The target was a single-stranded DNA-binding protein from Peptostreptococcaceae, and the binder was a nanobody of 115 residues, numbered sequentially along its chain.

Target sequence: MNNVCLVGRLTKDPEFKYIPKSGTPVATFTIAIDRDYVNKEGQKETDFIPVEVMGKSAEYCASYITKGRLVALKGEIRVDSYTDKKTEEKKDIYESSYKDGNVFRK

Starting nanobody: QVQLQESGGGLVQPGGSLRLSCAASGSTLPPVTMGWYRQPPGKQREWVATILLNLRPFYADSVKGRFAISRDNAKNTVYLQMNDLKPEDTAVYYCNAFLNMEYSWGQGTQVTVSS

Folding the sequences together gives this model.
Amino acid sequence: MNNVCLVGRLTKDPEFKYIPKSGTPVATFTIAIDRDYVNKEGQKETDFIPVEVMGKSAEYCASYITKGRLVALKGEIRVDSYTDKKTEEKKDIYESSYKDGNVFRK
Amino acid sequence: QVQLQESGGGLVQPGGSLRLSCAASGSTLPPVTMGWYRQPPGKQREWVATILLNLRPFYADSVKGRFAISRDNAKNTVYLQMNDLKPEDTAVYYCNAFLNMEYSWGQGTQVTVSS
Repeated sequence: MNNVCLVGRLTKDPEFKYIPKSGTPVATFTIAIDRDYVNKEGQKETDFIPVEVMGKSAEYCASYITKGRLVALKGEIRVDSYTDKKTEEKKDIYESSYKDGNVFRK
Repeated sequence: QVQLQESGGGLVQPGGSLRLSCAASGSTLPPVTMGWYRQPPGKQREWVATILLNLRPFYADSVKGRFAISRDNAKNTVYLQMNDLKPEDTAVYYCNAFLNMEYSWGQGTQVTVSS
């Protein structure tokens, strides 16, 4: 089972595109999630989680959610690998793939 | 349920222009997105262009620079201005709209680009 539930705020407006061959809509954004504790210096740390949304939900995201919006989402953790064209190194990207969620008003 | 009515198709010579229109009705809210797809003869339907409620447009690579999508949110109408038409643009053009987590589709309008 690969399942994650996240609540956080968008750091920027979503990026939006259509995959050229299929026309599948894709929205990507990052949510900020504050940790429940403070570090040794008394500071609250924030995690920045990239989120990818595809299909119907991507069109919704692109049209209705914006920077600072509080969202609750359900998805899965995905690890994508690629080769960096400049360095030719294989790199891994960790992100949440949206499956379901709610958008809360500010 | 959103209902879609396309118009503006027809026969045009290569290099010519057409403007397609699609009016949405049956809802008090404007569609989240509106867009155009086309089905060439003997081929699968392919995406052409989409426009968001905030008027931001998106295009397939094959039509960038030649086609322009726009919408009038007060009329719930989307337009596709097609310039520099080529024989490969020949297809049935379908309007779609996204509202309430559902897609609605028009019945299509024929565009034929031929000498």

The site on the target combined a helical face, running from K56 to Y64, with strand residues that included F16, Y18 and G23. The starting nanobody met it with all three CDRs and the framework residue W47. All structures and changes in binding described here were computed, and none was measured. Each round was compared with the baseline, the best design up to that point.

The first round replaced P with L at position 30 in CDR1 and Y with W at position 103 in CDR3, and was predicted to diminish binding. The nanobody's P30 had made no lasting contact, but its Y103 had rested against the target's K56 and E59 and hydrogen-bonded to E59. The variant could not be placed reliably, perhaps because tryptophan is bulkier and lacks the hydroxyl.

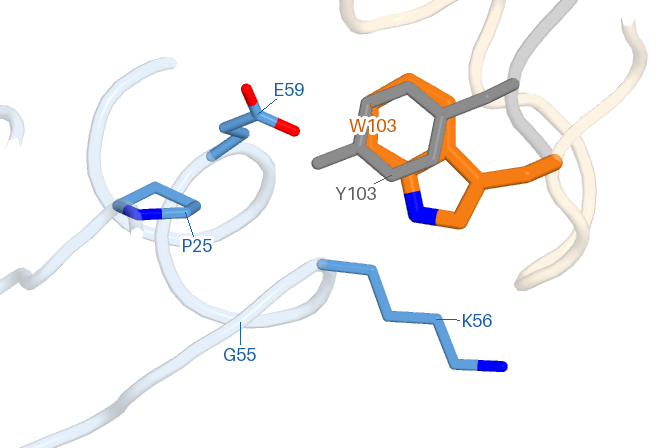
Y to W at position 103 near the target's K56 and E59, with the old side chain gray, the new one orange and target residues blue. Throughout, dashed lines are the polar contacts of just the one model drawn; only those that persist from model to model count as bonds in the text.

T to V at position 50 in CDR2, with E to Y at position 102 in CDR3, was expected to hurt. The threonine had touched and hydrogen-bonded to the target's Y18, whereas the glutamate only grazed the target's K56. Valine keeps threonine's shape without its hydroxyl, which may explain why no dependable complex emerged.

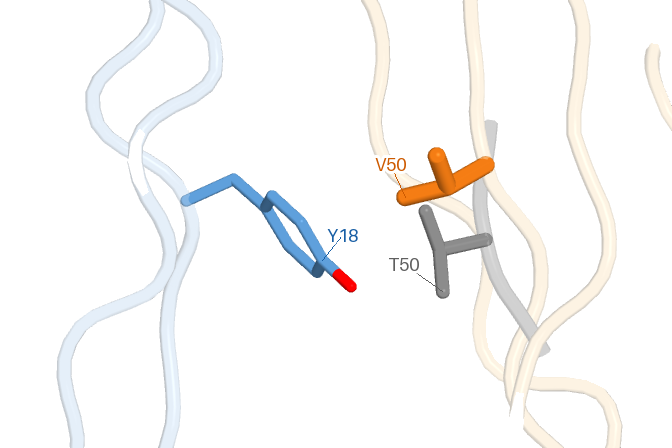
T to V at position 50, beside the target's Y18.

Round three combined T to R at position 33 in CDR1, F to I at position 58 in CDR2 and Y to H at position 103, and was predicted to be damaging. It altered both hydrogen-bond partners of the target's E59 and the ring lying against the target's F16 and Y18. Arginine could in principle pair with E59, yet the binding mode became uncertain.

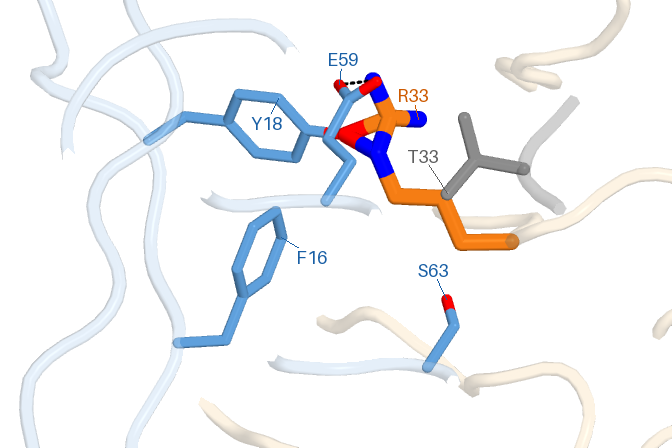
T to R at position 33, with the target's F16, Y18, E59 and S63.

V to L at position 32 in CDR1 and L to I at position 53 in CDR2 were predicted to be tolerated, with little change. The longer leucine reached the target's Y60 as well as Y64, while isoleucine lost a faint contact with Y64. This reshuffling of hydrophobic contacts was not carried forward.

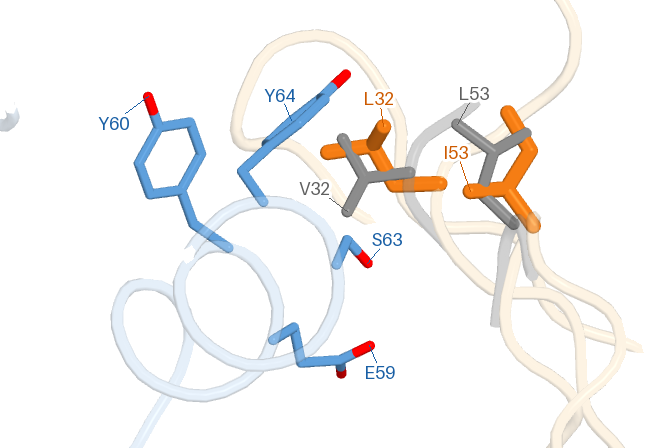
V to L at position 32 and L to I at position 53, near the target's Y60 and Y64.

In round five, T to I at position 50 and Y to S at position 103 were expected to hurt, and left no convincing pose. Isoleucine cannot hydrogen-bond to the target's Y18 through its side chain, and serine is probably too short to stand in for tyrosine against the target's K56 and E59.

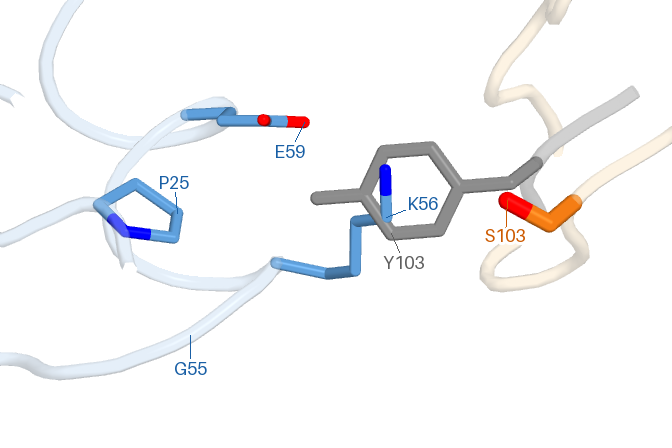
Y to S at position 103, near the target's K56 and E59.

Replacing L with W at position 53 and F with S at position 98 in CDR3 left predicted binding about the same. Tryptophan settled against the target's S63 and Y64, while serine gave up phenylalanine's packing against the target's K56 and E59, retaining only a slight touch on E59. Gain and loss may have cancelled, and the baseline stood.

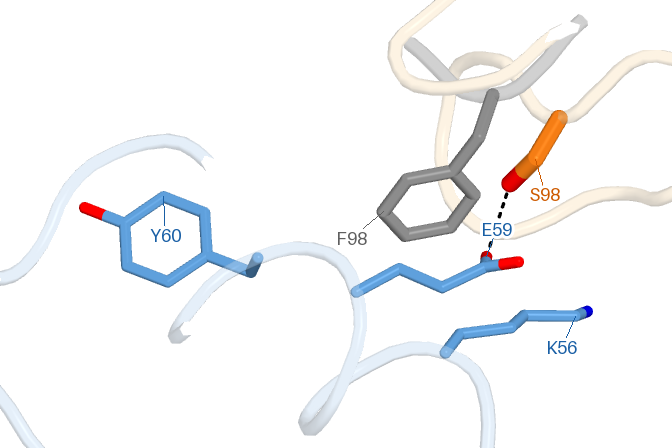
F to S at position 98, with the target's K56, E59 and Y60.

Round seven brought together P to I at position 30, V to L at position 32 and F to Y at position 98, and was predicted to diminish binding. The complex was no longer well defined. As the same leucine had been accommodated in round four, suspicion fell more on the loss of proline's rigidity or on the added hydroxyl near the target's K56 and E59.

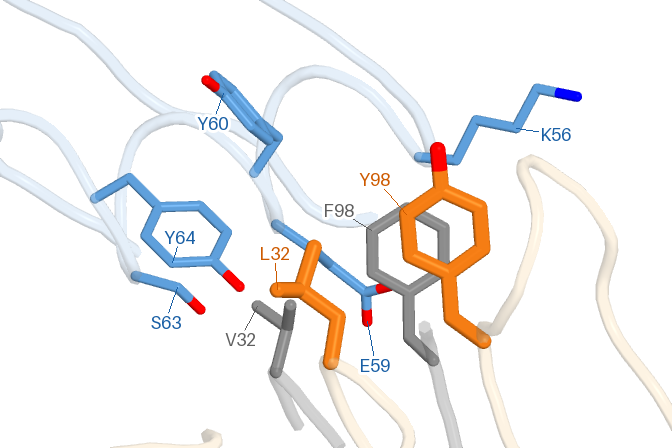
F to Y at position 98 and V to L at position 32, facing the target's K56, E59 and Y64.

L to E at position 53, M to L at position 101 in CDR3 and Y to H at position 103 were together predicted to be damaging. The methionine had lain along the target's K56 and hydrogen-bonded to it through the backbone, so both it and the tyrosine had held that lysine. Disturbing the two at once plausibly left the pose unresolved, although the new charge near the target's Y64 may have contributed.

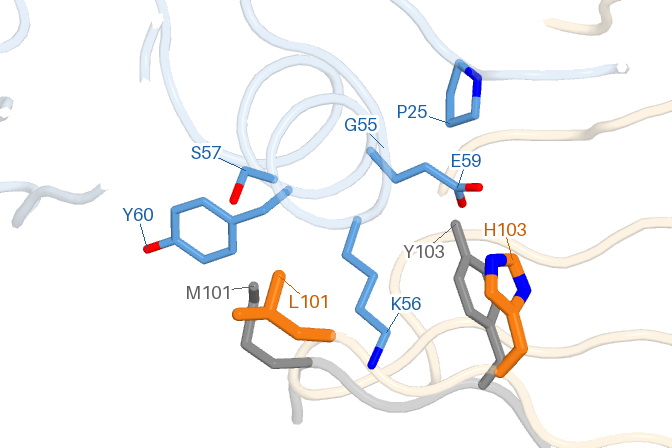
Y to H at position 103 and M to L at position 101 near the target's K56 and E59, with the variant laid onto the baseline's pose.

With F to I at position 98 and Y to S at position 103, round nine was expected to hurt. Both aromatic rings covering the target's K56 and E59 were removed, and no reliable arrangement was found. The smaller side chains presumably offered too little surface to these long residues.

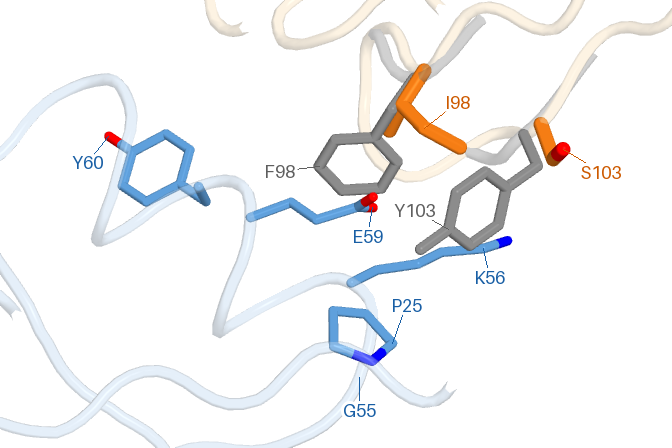
F to I at position 98 and Y to S at position 103, opposite the target's K56 and E59.

V to N at position 32 and Y to F at position 103 were predicted to diminish binding, and the placement was unclear. Phenylalanine kept the ring but not the hydroxyl, suggesting that the hydrogen bond to the target's E59 mattered. However, asparagine also displaced a hydrophobic contact with the target's Y64, so the test was not clean.

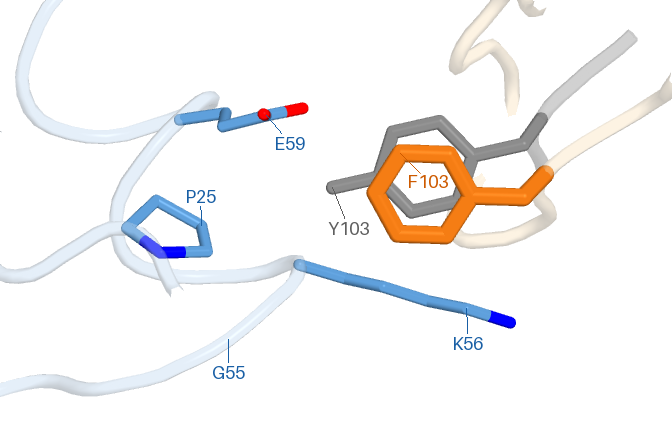
Y to F at position 103, beside the target's K56 and E59.

In round eleven, T to S at position 33 and L to H at position 52 in CDR2 were predicted to boost binding greatly. Serine preserved the hydrogen bond to the target's E59 and now also nestled against it. Histidine retained leucine's contacts with the target's F16 and A62 while adding a hydrogen bond to Y18, as a ring with polar nitrogens can. In the framework, the nanobody's E46 gained a salt bridge and its W47 a backbone-to-backbone hydrogen bond, both with the target's K21. The pair may have seated the whole nanobody better, and this design became the baseline.

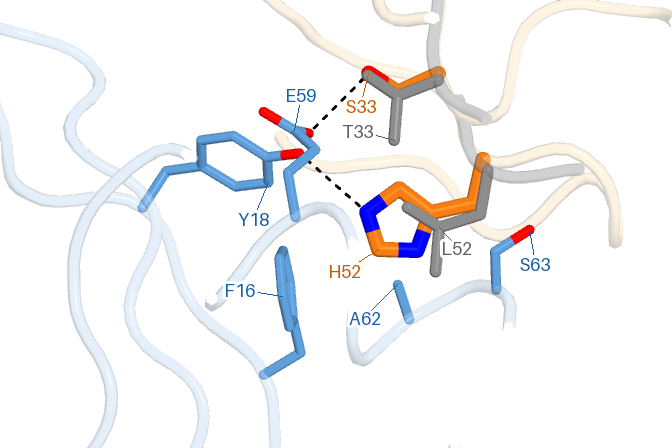
L to H at position 52 and T to S at position 33, with the target's F16, Y18, E59 and A62.

T to E at position 50 and F to I at position 58 were expected to hurt severely. The threonine now touched the target's Y18 without a hydrogen bond, and the phenylalanine still covered the target's F16 and Y18. Putting a charge beside this aromatic patch while removing a ring probably spoiled the fit, and no trustworthy pose remained.

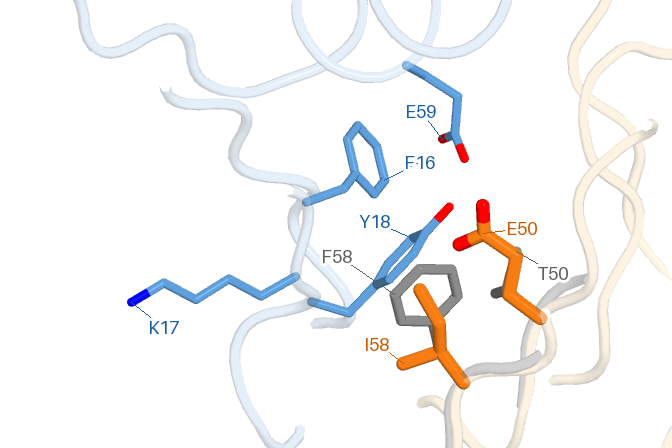
T to E at position 50 and F to I at position 58 near the target's F16 and Y18, with the variant laid onto the baseline's pose.

Round thirteen, F to M at position 58 with Y to R at position 103, was predicted to be highly damaging. Flexible chains replaced rings on both halves of the site, and the complex lost definition. Arginine might have complemented the target's E59, but would also have brought positive charge close to the target's K56.

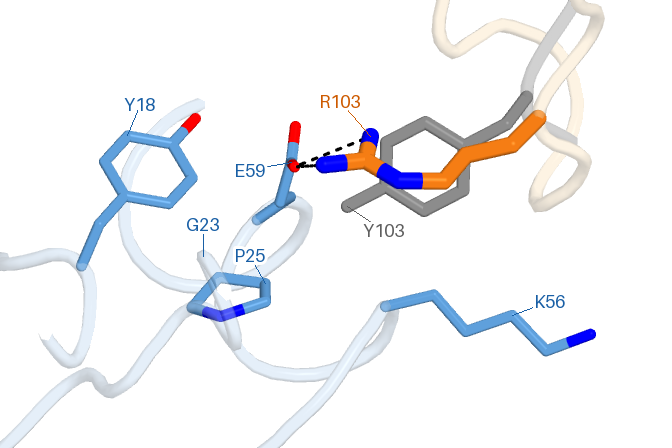
Y to R at position 103, near the target's K56 and E59.

For V to K at position 32 and S to H at position 33, the prediction was sharply diminished binding, without a credible pose. In this baseline the valine rested on the target's S63 and the serine bonded to the target's E59. Two larger side chains may have crowded this close approach to the helix.

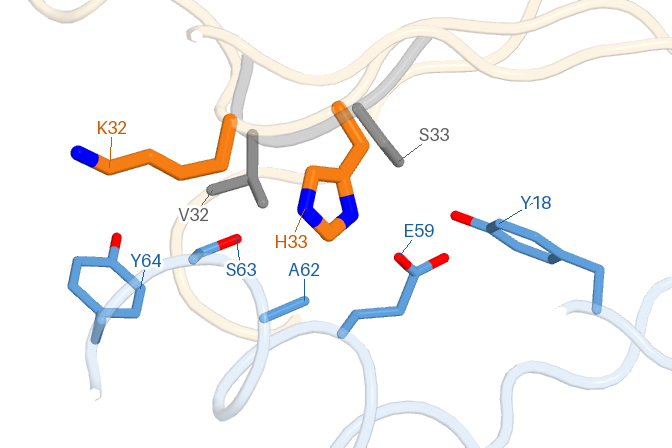
S to H at position 33 and V to K at position 32, facing the target's E59 and S63.

V to I at position 32 and L to R at position 53 were expected to help. Isoleucine extended valine's contact with the target's S63 to include Y64, and arginine brushed both residues where leucine had made no persistent contact. Fuller coverage of this end of the helix was a likely reason, and both replacements entered the baseline.

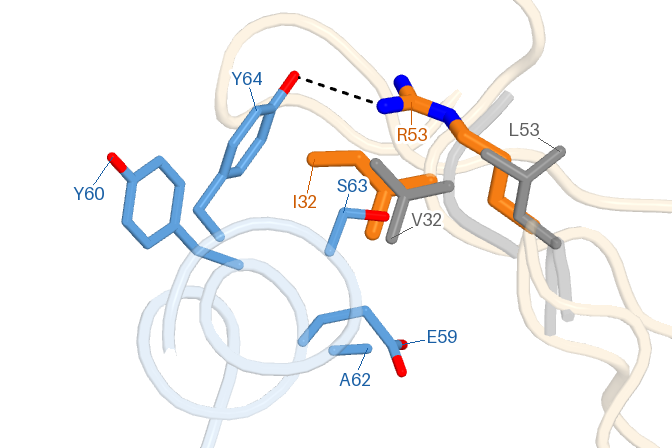
V to I at position 32 and L to R at position 53, by the target's S63 and Y64.

Round sixteen paired S to D at position 33 with M to I at position 101, and was predicted to diminish binding substantially. Aspartate put a negative charge where serine had bonded to the target's acidic E59, and branched isoleucine replaced a flexible methionine now spanning the target's K56 and Y60. Repulsion or poor fit could account for the unsettled pose.

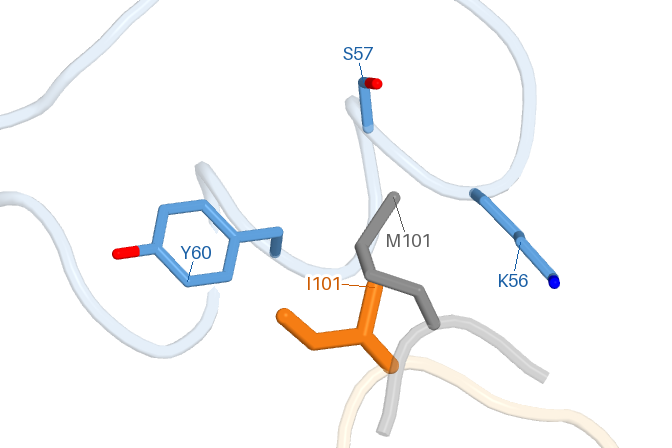
M to I at position 101, with the target's K56, S57 and Y60.

I to T at position 32, R to K at position 56 in CDR2 and L to E at position 99 in CDR3 were predicted to be advantageous. Threonine gave up contact with the target's Y64 but stayed against S63 and hydrogen-bonded to it. Glutamate formed a hydrogen bond to the target's Y64 where leucine had been unengaged, and the nanobody's R53 now bonded to that tyrosine too. The new lysine lost arginine's marginal contact with the target's F16. Polar partners appeared to suit the hydroxyl-bearing end of the helix, and all three replacements were carried forward.

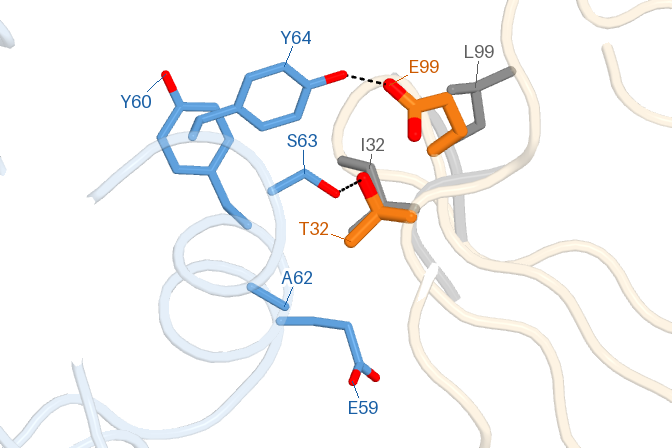
I to T at position 32 and L to E at position 99, near the target's S63 and Y64.

S to T at position 33 and R to I at position 53 were expected to hurt. Threonine kept serine's contacts with the target's E59, but isoleucine only skimmed the target's S63 and lost arginine's hydrogen bond to Y64. The bond from the nanobody's E99 to that tyrosine vanished as well, suggesting that the arginine had supported a small polar network.

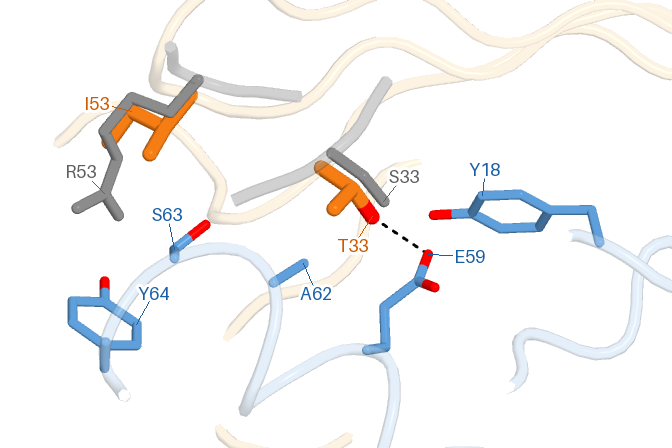
S to T at position 33 and R to I at position 53, with the target's E59, S63 and Y64.

R to L at position 53 and Y to L at position 103 were predicted to be very damaging, and the pose could no longer be assigned. Neither leucine could supply the side-chain hydrogen bonds previously made to the target's Y64 and E59, which probably loosened the hold on both ends of the helix.

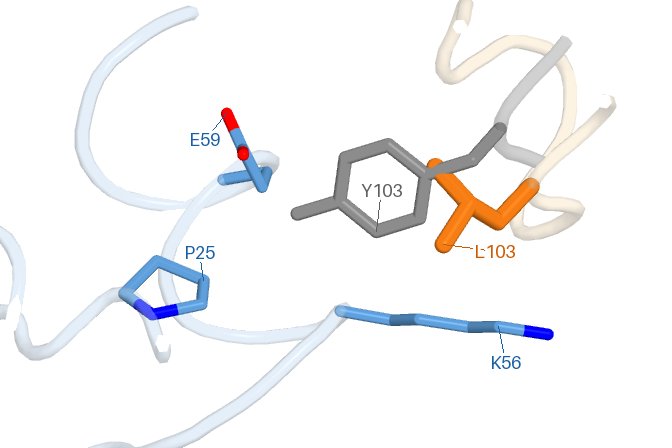
Y to L at position 103, near the target's P25, K56 and E59.

The best design was therefore that of round seventeen, with a confidently modelled interface and far better predicted binding than the start. It differed by T32, S33, H52, R53, K56 and E99 in the nanobody.

Final nanobody: QVQLQESGGGLVQPGGSLRLSCAASGSTLPPTSMGWYRQPPGKQREWVATIHRNLKPFYADSVKGRFAISRDNAKNTVYLQMNDLKPEDTAVYYCNAFENMEYSWGQGTQVTVSS

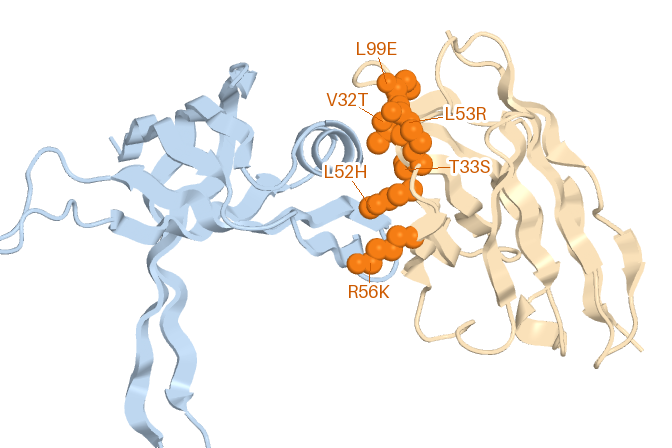
The whole final complex, with the target pale blue, the nanobody pale orange and side chains that differ from the start as orange spheres.

Overall, the predictions favored aromatic packing combined with well-placed hydrogen bonds, although no replacement was tested alone. The target's F16 and Y18 were best served by the nanobody's H52, T50 and F58, with framework W47 also covering Y18 and framework E46 pairing with the target's K21. On the helix, the target's K56 and E59 were held by the nanobody's F98, M101 and Y103, with a small hydroxyl side chain at position 33. The target's S63 and Y64 suited polar partners at positions 32, 53 and 99. The predictions argued against bulk or charge at position 33, stripping the arginine from the network around the target's Y64, and replacing the nanobody's T50, F58, M101 or, most consistently, Y103.